Designing an antibody against a Bacillaceae fibronectin type III domain

A glutamate stands out on the target surface considered here, a long, negatively charged side chain in a patch made largely of serine, threonine, alanine and glycine. The target is a fibronectin type III domain-containing protein from Bacillaceae, possibly just one domain of it, and the binder is an antibody Fv. All structures and binding changes described here are computed by a model that predicts and rates each variant's interface, and none is measured.

Target sequence: TDLRNRGKQQVNSLTKKLLPDAPAGLTAGTPTATSVSLSWEAVTHESGISEYRIYQDGVQVGTSATSSYQVTGLTAETTYNFEVTTVSQGIESNKSVAVSVTTAAA

Starting heavy and light chains: VH: EVQLVESGAEVKKPGSSVKVSCKASGGTSSDYMITWVRQAPGQGLEWVGGFHSLSGVTNYAQKFQGRVTITADESTSTAYMELTSLTSEDTAVYYCARRSLSTGESDEPWGQGTLVTVSS VL: DIQLTQSPSSLSASVGDRVTITCQASQDVRKYLNWYQQKPGKAPNLLIYDASNLQTGVPSRFRGSGSGTDFTFTISSLQPEDIATYYCQQRNAIPWTFGQGTRLEIK

Predicted starting complex, target first:
């Protein structure tokens, strides 16, 4: 049996245990012309959760220690896509299902 | 241990509104989600919407968008669901459920249900 | 919206039987699929969360499995107090949706 194959299987197993889940239930509140609040279901992990990261159109715009985040600095009447990830011990999850938000008129 | 008590049964005429309350006792978490689920007589469960306490974010099922408002009053630990423009198809038992979003066990208490009857 | 289809819609079984109910999602819900028990005149009661985790205080004869789109709920040995309607619910994406329910009766 190839030792590389056994080592690869062990690494895959450890990665599965270490990788946190992406948040479920990402939701946006009613936006203003320049902001929107996001919330999601809390993620649990054996090693705990250190933070959530918030992405706006693929670019990280913030972090949160809890299951919510207020995005600011947005442009009126503009559509944005938001995603959130979970971080546990420096390991970042896949991105959540995106939520699409169109800001209000000024 | 969190317990949820809902307001009493209501009989309403078509076109009116109803506001159901859901009072929590025993909870200390400020980070929680309230959800509202209804069940028409002899039918299955239908999600109406939810409210996240810290962010104030609400979300509603599309069929209720524009007719439902979910709010909460932290000082009384009470959540509310108001449904307007009632029709006979809104006759149902309305349940609230609460889940703490703090780390730890995900207990999910439910209220006893509030029967809303819409008849002419 | 993610539709959840339960099978069967109703069933009758004898005390001691193994009961199996399935839930199929129209889209991937990962592990975020819950099972609820509702007895007549009562609020729903969460039994299984995130596909396979037994809620505190729920008897071990109840079991859930699956991921993605295909989920299974099993009662290993049916008891008289298990007469109820069972619902699956997904919480992967808003709106949260329920299956149509499975009514379980004792022969």
């Amino acid at each position: 049996t190839d030792l590389r194959n056994r080592g690869k299987q062990q690494v895959n197993s450890l990665t599965k245990k270490l990788l946190p889940d992406a948040p479920a239930g990402l939701t946006a509140g009613t936006p203003t012309a320049t902001s929107v609040s996001l919330s999601w279901e809390a993620v649990t992990h054996e090693s705990g959760i250190s933070e959530y990261r918030i992405y706006q159109d693929g670019v990280q715009v913030g972090t949160s220690a809890t299951s919510s985040y207020q995005v600011t600095g947005l442009t009126a009447e503009t559509t944005y896509n938001f995603e959130v990830t979970t971080v546990s011990q420096g390991i970042e999850s896949n991105k959540s299902v995106a939520v699409s938000v169109t800001t209000a008129a000024a | 241990e969190v317990q949820l008590v809902e307001s009493g049964a209501e009989v309403k005429k078509p076109g009116s509104s109803v506001k159901v309350s859901c009072k929590a006792s025993g909870g200390t978490s400020s980070d929680y989600m309230i959800t509202w689920v209804r069940q028409a007589p002899g039918q299955g469960l239908e999600w109406v919407g939810g409210f996240h306490s810290l962010s104030g974010v609400t979300n509603y099922a599309q069929k209720f968008q524009g007719r439902v408002t979910i709010t909460a009053d932290e000082s009384t630990s009470t959540a509310y669901m108001e449904l307007t423009s009632l029709t006979s198809e809104d006759t149902a038992v309305y349940y609230c459920a609460r889940r703490s979003l703090s780390t730890g066990e995900s207990d999910e208490p439910w209220g006893q249900g509030t029967l809303v009857t819409v008849s002419s | 919206d993610i539709q959840l289809t339960q099978s069967p819609s109703s069933l009758s079984a004898s005390v001691g039987d193994r009961v199996t109910i399935t839930c199929q999602a129209s889209q991937d819900v990962r592990k975020y699929l819950n099972w609820y028990q509702q007895k007549p005149g009562k609020a729903p009661n969460l039994l299984i969360y995130d596909a396979s985790n037994l809620q505190t205080g729920v008897p071990s004869r109840f079991r859930g499995s699956g991921s993605g789109t295909d989920f299974t709920f099993t009662i290993s040995s049916l008891q008289p107090e298990d007469i109820a309607t069972y619902y699956c619910q997904q919480r992967n994406a808003i709106p949260w949706t329920f299956g149509q329910g499975t009514r379980l009766e004792i022969k």

Residues are numbered sequentially along each chain. The glutamate is target E41, which lies in a loop. In the starting model it forms a salt bridge with heavy-chain R99 and lies against light-chain W96. Heavy-chain H52, V57 and N59 cover target S37 to S39 on a strand, along with nearby T27 and G29, while the light chain follows the target loop from D21 to G25. Each design is compared with the parent sequence, meaning the best one so far.

Heavy-chain R99F, in CDR-H3, is predicted to bind far worse. The arginine pairs with target E41, whereas phenylalanine offers a carboxylate neither a positive charge nor a hydrogen bond donor. The model finds no convincing placement for this variant, so the lost pairing is a likely cause, though the new contacts cannot be read.

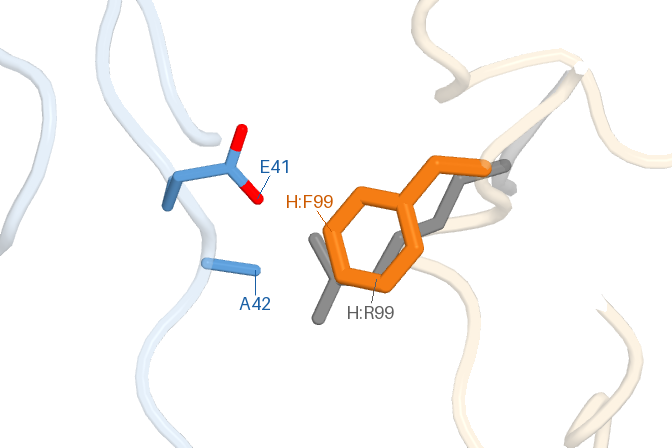
Heavy-chain R99F laid onto the parent's pose near target E41 and A42, with the old side chain gray, the new one orange and target residues blue. Throughout, dashed lines are the polar contacts of just the one model drawn; some don't hold up in repeat predictions, and the text doesn't count them.

With heavy-chain S55R, in CDR-H2, predicted binding is much weaker. The serine only grazes target S37, L38, S39 and S68, and the arginine variant has no reliable pose. A long, charged side chain may be hard to accommodate so close to the target's strands.

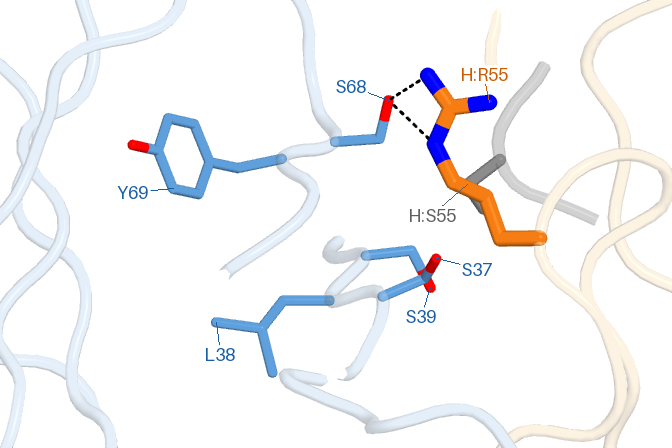
Heavy-chain S55R beside target S37, L38, S39, S68 and Y69.

The predicted effect of heavy-chain R99G is strongly negative. Glycine removes the side chain that reaches target E41, and the complex can no longer be modelled with confidence. Since a bulky ring and no side chain at all fare alike, the missing charge is a better explanation than size.

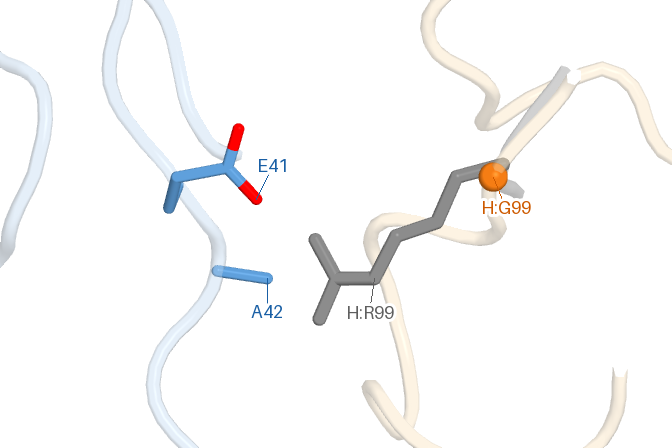
Heavy-chain R99G superimposed on the parent's pose, with target E41 and A42.

Heavy-chain L101V, also in CDR-H3, is predicted to bind better. The leucine merely brushes target W40, E41, A42 and S67, while the shorter valine settles against A42. A compact, branched side chain seems to fit this small hydrophobic spot more closely. Although light-chain R30 loses its hydrogen bond to the backbone of target P23, L101V enters the parent sequence.

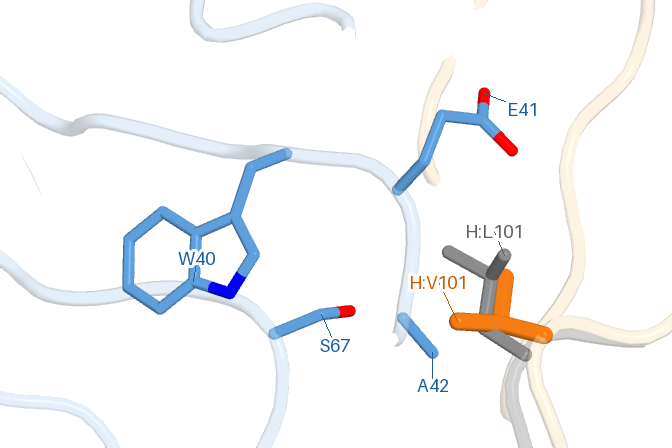
Heavy-chain L101V among target W40, E41, A42 and S67.

For heavy-chain S55T, the model predicts far weaker binding. The serine's light contact with the target strands gives way to an uncertain pose, even though threonine keeps the hydroxyl and adds only a methyl group. Taken with S55R, this suggests that the position has very little spare room. A residue can apparently matter even when it makes little contact.

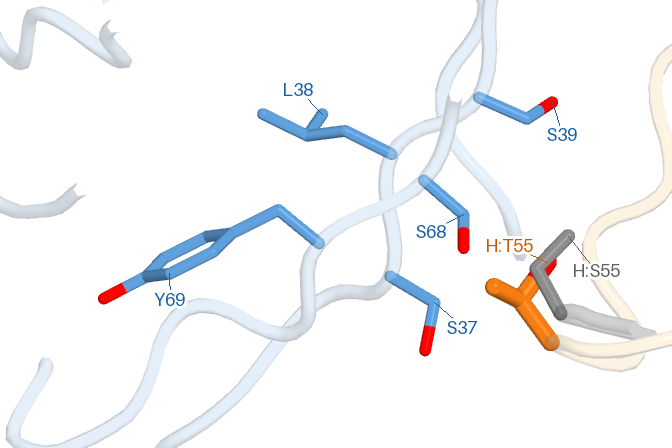
Heavy-chain S55T next to target S37, L38, S39, S68 and Y69.

Light-chain W96R, in CDR-L3, has a positive predicted effect. Tryptophan simply rests against target E41, but arginine forms a salt bridge with it, and light-chain R91 now does so too. Surrounding the carboxylate with positive charge plausibly suits it better than covering it with a ring.

The light chain's CDR-L1 also adjusts. Its K31 comes to rest against target D21, its Y32 trades a hydrogen bond to D21 for one to the backbone of target A22, and its R30 lets go of that backbone. The design is kept, so the parent sequence now carries heavy-chain L101V and light-chain W96R.

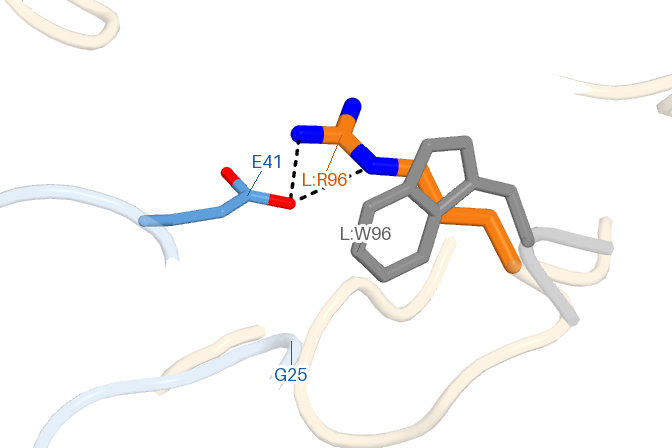
Light-chain W96R with target G25 and E41.

Heavy-chain L54G, in CDR-H2, leaves predicted binding about the same. Neither leucine nor glycine keeps a consistent contact with the target, so removing the side chain appears to cost little. Heavy-chain M33 gains contact with target E41 without a clear benefit, and the parent sequence is unchanged.

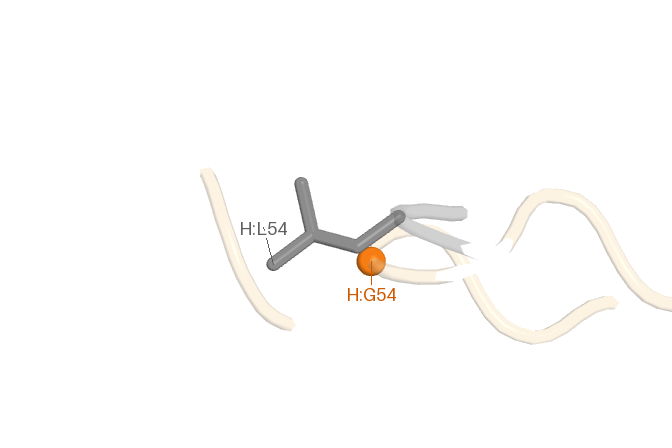
Heavy-chain L54G, with no target residue near enough to be drawn.

The predicted effect of heavy-chain H52R, in the same loop, is neutral. Histidine lies against target S39 and hydrogen bonds to S67. Arginine hydrogen bonds to both serines and to the backbone of target W40, but gives up the ring's packing. The gain and the loss may roughly cancel, and histidine stays for this round.

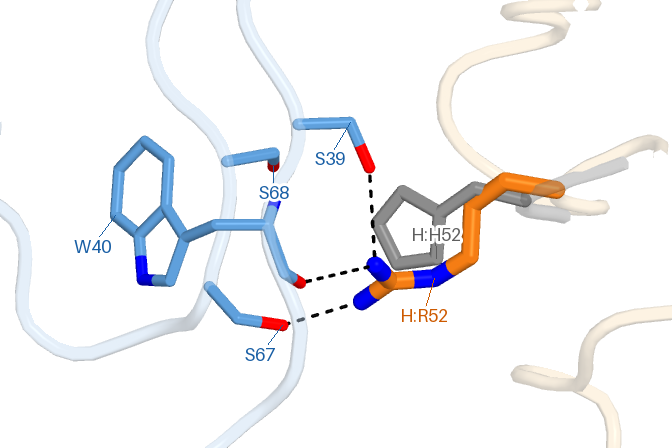
Heavy-chain H52R near target S39, W40, S67 and S68.

Heavy-chain N59D, in CDR-H2, is predicted to bind much worse. In the current parent sequence the asparagine only just reaches target T27, and the aspartate actually sits more closely against it, so the contacts do not explain the drop. One possibility is that exchanging a neutral amide for a negative charge is costly where there is no positive partner.

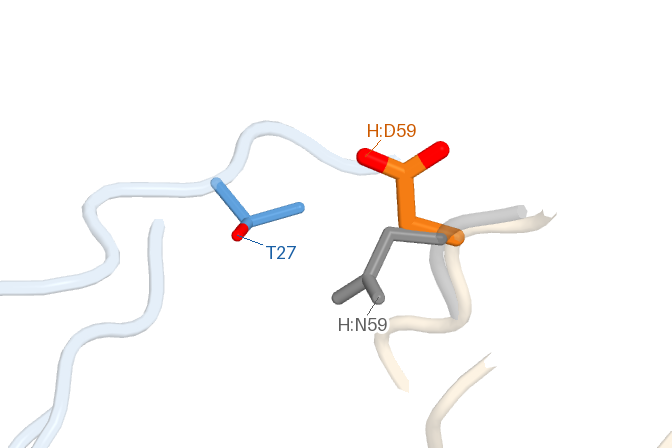
Heavy-chain N59D opposite target T27.

With light-chain R30W, in CDR-L1, predicted binding hardly changes. In the parent's model, arginine lies against target A22 and once again hydrogen bonds to the backbone of P23. Tryptophan replaces these contacts with packing against target D21. This part of the interface seems to accept either arrangement, and the substitution is not carried forward.

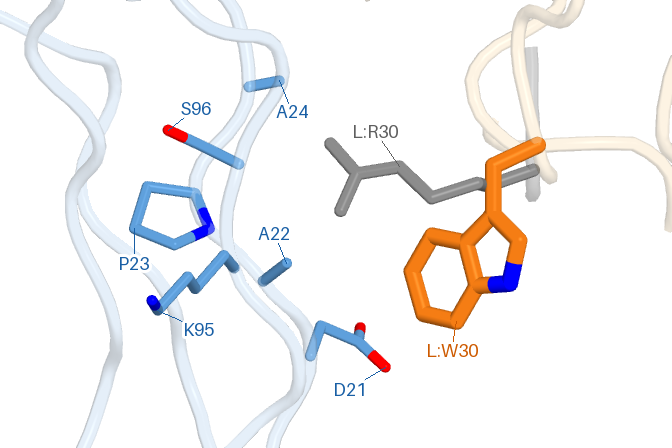
Light-chain R30W alongside target D21, A22, P23, A24, K95 and S96.

Predicted binding is stronger with heavy-chain H52Y. Where histidine touches target S39 and hydrogen bonds to S67, tyrosine spreads across T27, S39 and W40 and extends its hydroxyl to the backbone of G25. Elsewhere, heavy-chain M33 meets target E41 and heavy-chain S55 gains a hydrogen bond to target S39. Unlike arginine, tyrosine combines a broad ring with a polar tip, which probably lets it pack and hydrogen bond at once. H52Y joins the parent sequence.

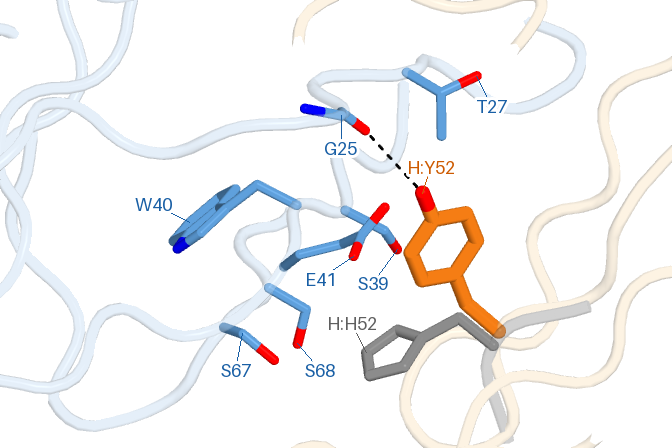
Heavy-chain H52Y surrounded by target G25, T27, S39, W40, E41, S67 and S68.

Heavy-chain L54E makes no appreciable difference to predicted binding. The leucine now skims target T66, S67 and S68, and glutamate both touches T66 and hydrogen bonds to it. A bond at an exposed margin may do little more than replace one with water, which would explain why the extra contact brings no gain. Leucine is retained.

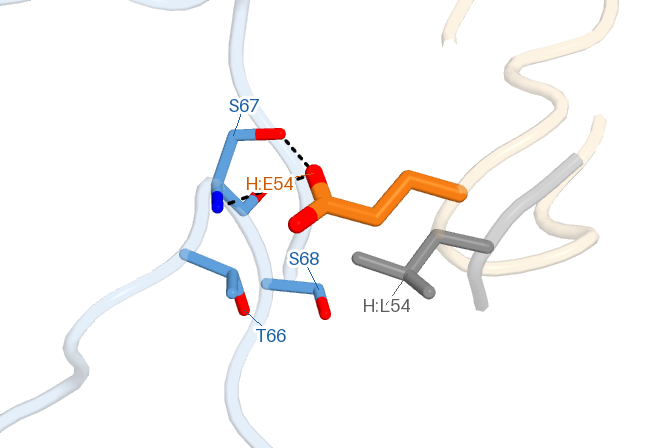
Heavy-chain L54E by target T66, S67 and S68.

For heavy-chain Y52D, the predicted effect is large and negative. Aspartate makes a hydrogen bond to target S39, but loses the tyrosine's packing across T27, S39 and W40 and its reach to the G25 backbone. Histidine, arginine and tyrosine are all larger and none is acidic, so both the lost bulk and a negative charge near target E41 may contribute.

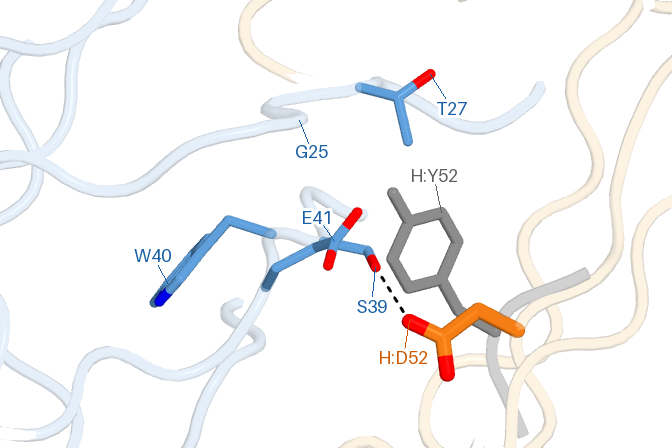
Heavy-chain Y52D with target G25, T27, S39, W40 and E41.

Light-chain I94L, in CDR-L3, is predicted to bind better. Isoleucine rests on target G25, and leucine keeps that contact while also reaching T27. The two are equal in size and similarly hydrophobic, so the gain probably comes from shape, as leucine branches farther from the backbone. I94L is added to the parent sequence.

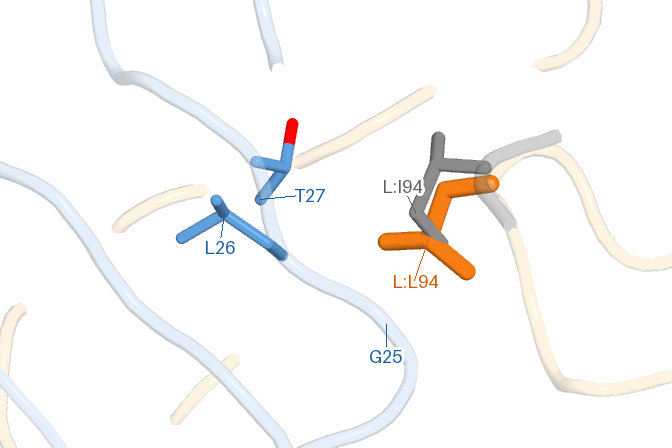
Light-chain I94L against target G25, L26 and T27.

Heavy-chain R99L gives weaker predicted binding. The salt bridge to target E41 is reduced to a glancing contact from an uncharged side chain. The loss is milder than with phenylalanine or glycine, perhaps because light-chain R91 and R96 pair with the glutamate in this parent sequence. Both the background and the substitution differ, however, so that explanation is uncertain.

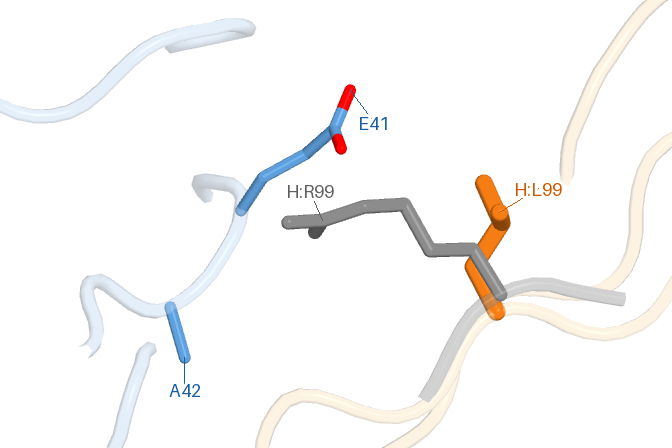
Heavy-chain R99L overlaid near target E41 and A42.

Heavy-chain G104I, in CDR-H3, is predicted to bind about as well as the parent sequence. Glycine is only just within reach of target T44, and isoleucine makes no lasting contact with the target. The added hydrophobic bulk seems to find no surface to cover, and it is not kept.

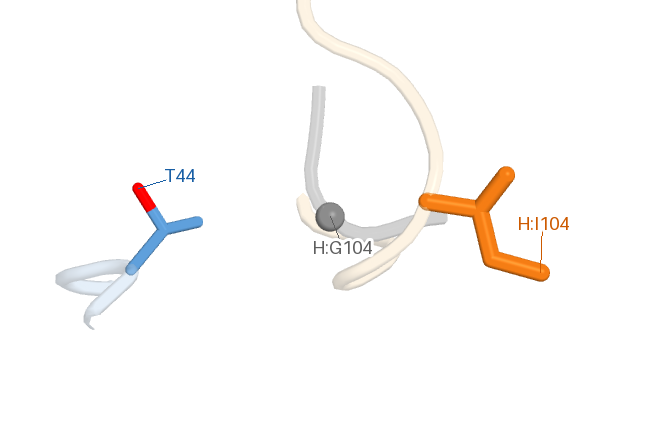
Heavy-chain G104I in the vicinity of target T44.

The predicted effect of heavy-chain L54Y is negative. In place of leucine's faint contact with target T66 to S68, tyrosine lies against S67 and hydrogen bonds to the backbone of W40. Meanwhile, heavy-chain R99 loses its salt bridge with target E41. Since glycine and glutamate are tolerated here, the likely problem is that the large ring reaches inward and disturbs a more valuable interaction.

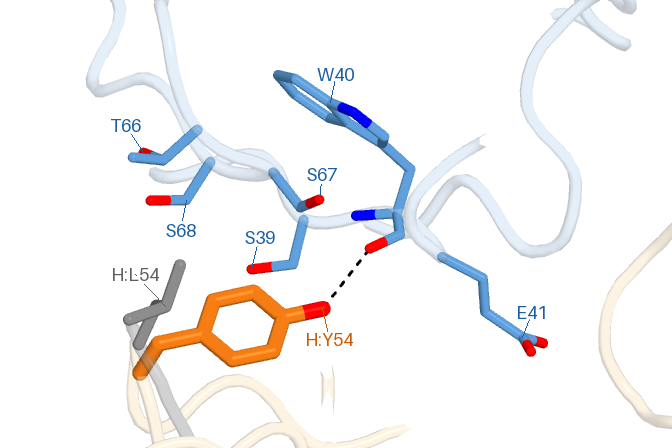
Heavy-chain L54Y close to target S39, W40, E41, T66, S67 and S68.

Heavy-chain R99E is predicted to bind far worse. It puts a negative charge where arginine pairs with target E41, presumably turning attraction into repulsion, and no dependable pose emerges. Every replacement tried at this position removes the positive charge, and every one lowers predicted binding.

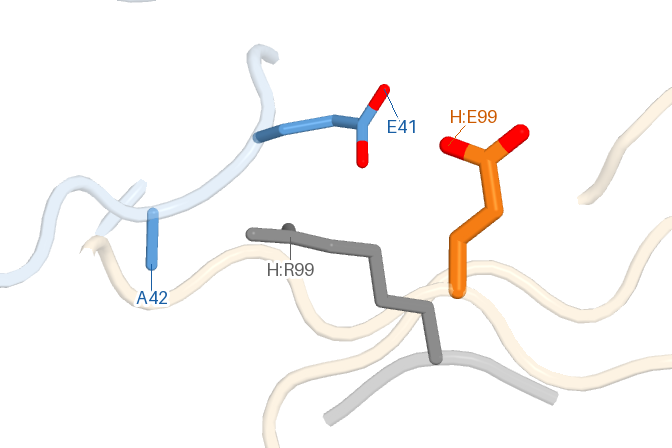
Heavy-chain R99E placed on the parent's pose, with target E41 and A42.

The best design overall combines heavy-chain H52Y/L101V with light-chain I94L/W96R. It is predicted to bind far better than the starting antibody, and its interface is modelled with confidence.

Final heavy and light chains: VH: EVQLVESGAEVKKPGSSVKVSCKASGGTSSDYMITWVRQAPGQGLEWVGGFYSLSGVTNYAQKFQGRVTITADESTSTAYMELTSLTSEDTAVYYCARRSVSTGESDEPWGQGTLVTVSS VL: DIQLTQSPSSLSASVGDRVTITCQASQDVRKYLNWYQQKPGKAPNLLIYDASNLQTGVPSRFRGSGSGTDFTFTISSLQPEDIATYYCQQRNALPRTFGQGTRLEIK

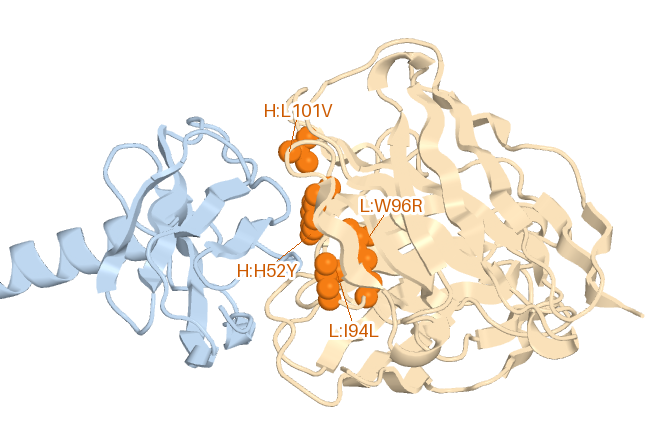
The whole final complex, with the target pale blue, the binder pale orange and the side chains that differ from the start shown as orange spheres.

Against this target, the predictions chiefly favor positive charge around its E41. Arginine is preferred at heavy-chain position 99 and light-chain position 96, with light-chain R91 also pairing with the glutamate and heavy-chain M33 alongside it. Next to that center, they favor side chains shaped to a surface of mostly small residues: tyrosine at heavy-chain 52 to span target G25 to W40 across the site, valine at heavy-chain 101 against target A42 and T44, and leucine at light-chain 94 over target G25 and T27.

The predictions also favor keeping a small serine at heavy-chain 55 beside target S39, and a neutral asparagine at heavy-chain 59 beside target T27. Light-chain K31, Y32 and N92 hold the target's D21 to G25 loop in the model, but their importance is untested. Light-chain 30 and heavy-chain 54 and 104 tolerate some change without a predicted gain. The changes to avoid are removing the charge at heavy-chain 99, placing acidic side chains at heavy-chain 52, 59 or 99, enlarging heavy-chain 55, and adding a contact, as tyrosine does at heavy-chain 54, at the expense of a salt bridge to target E41.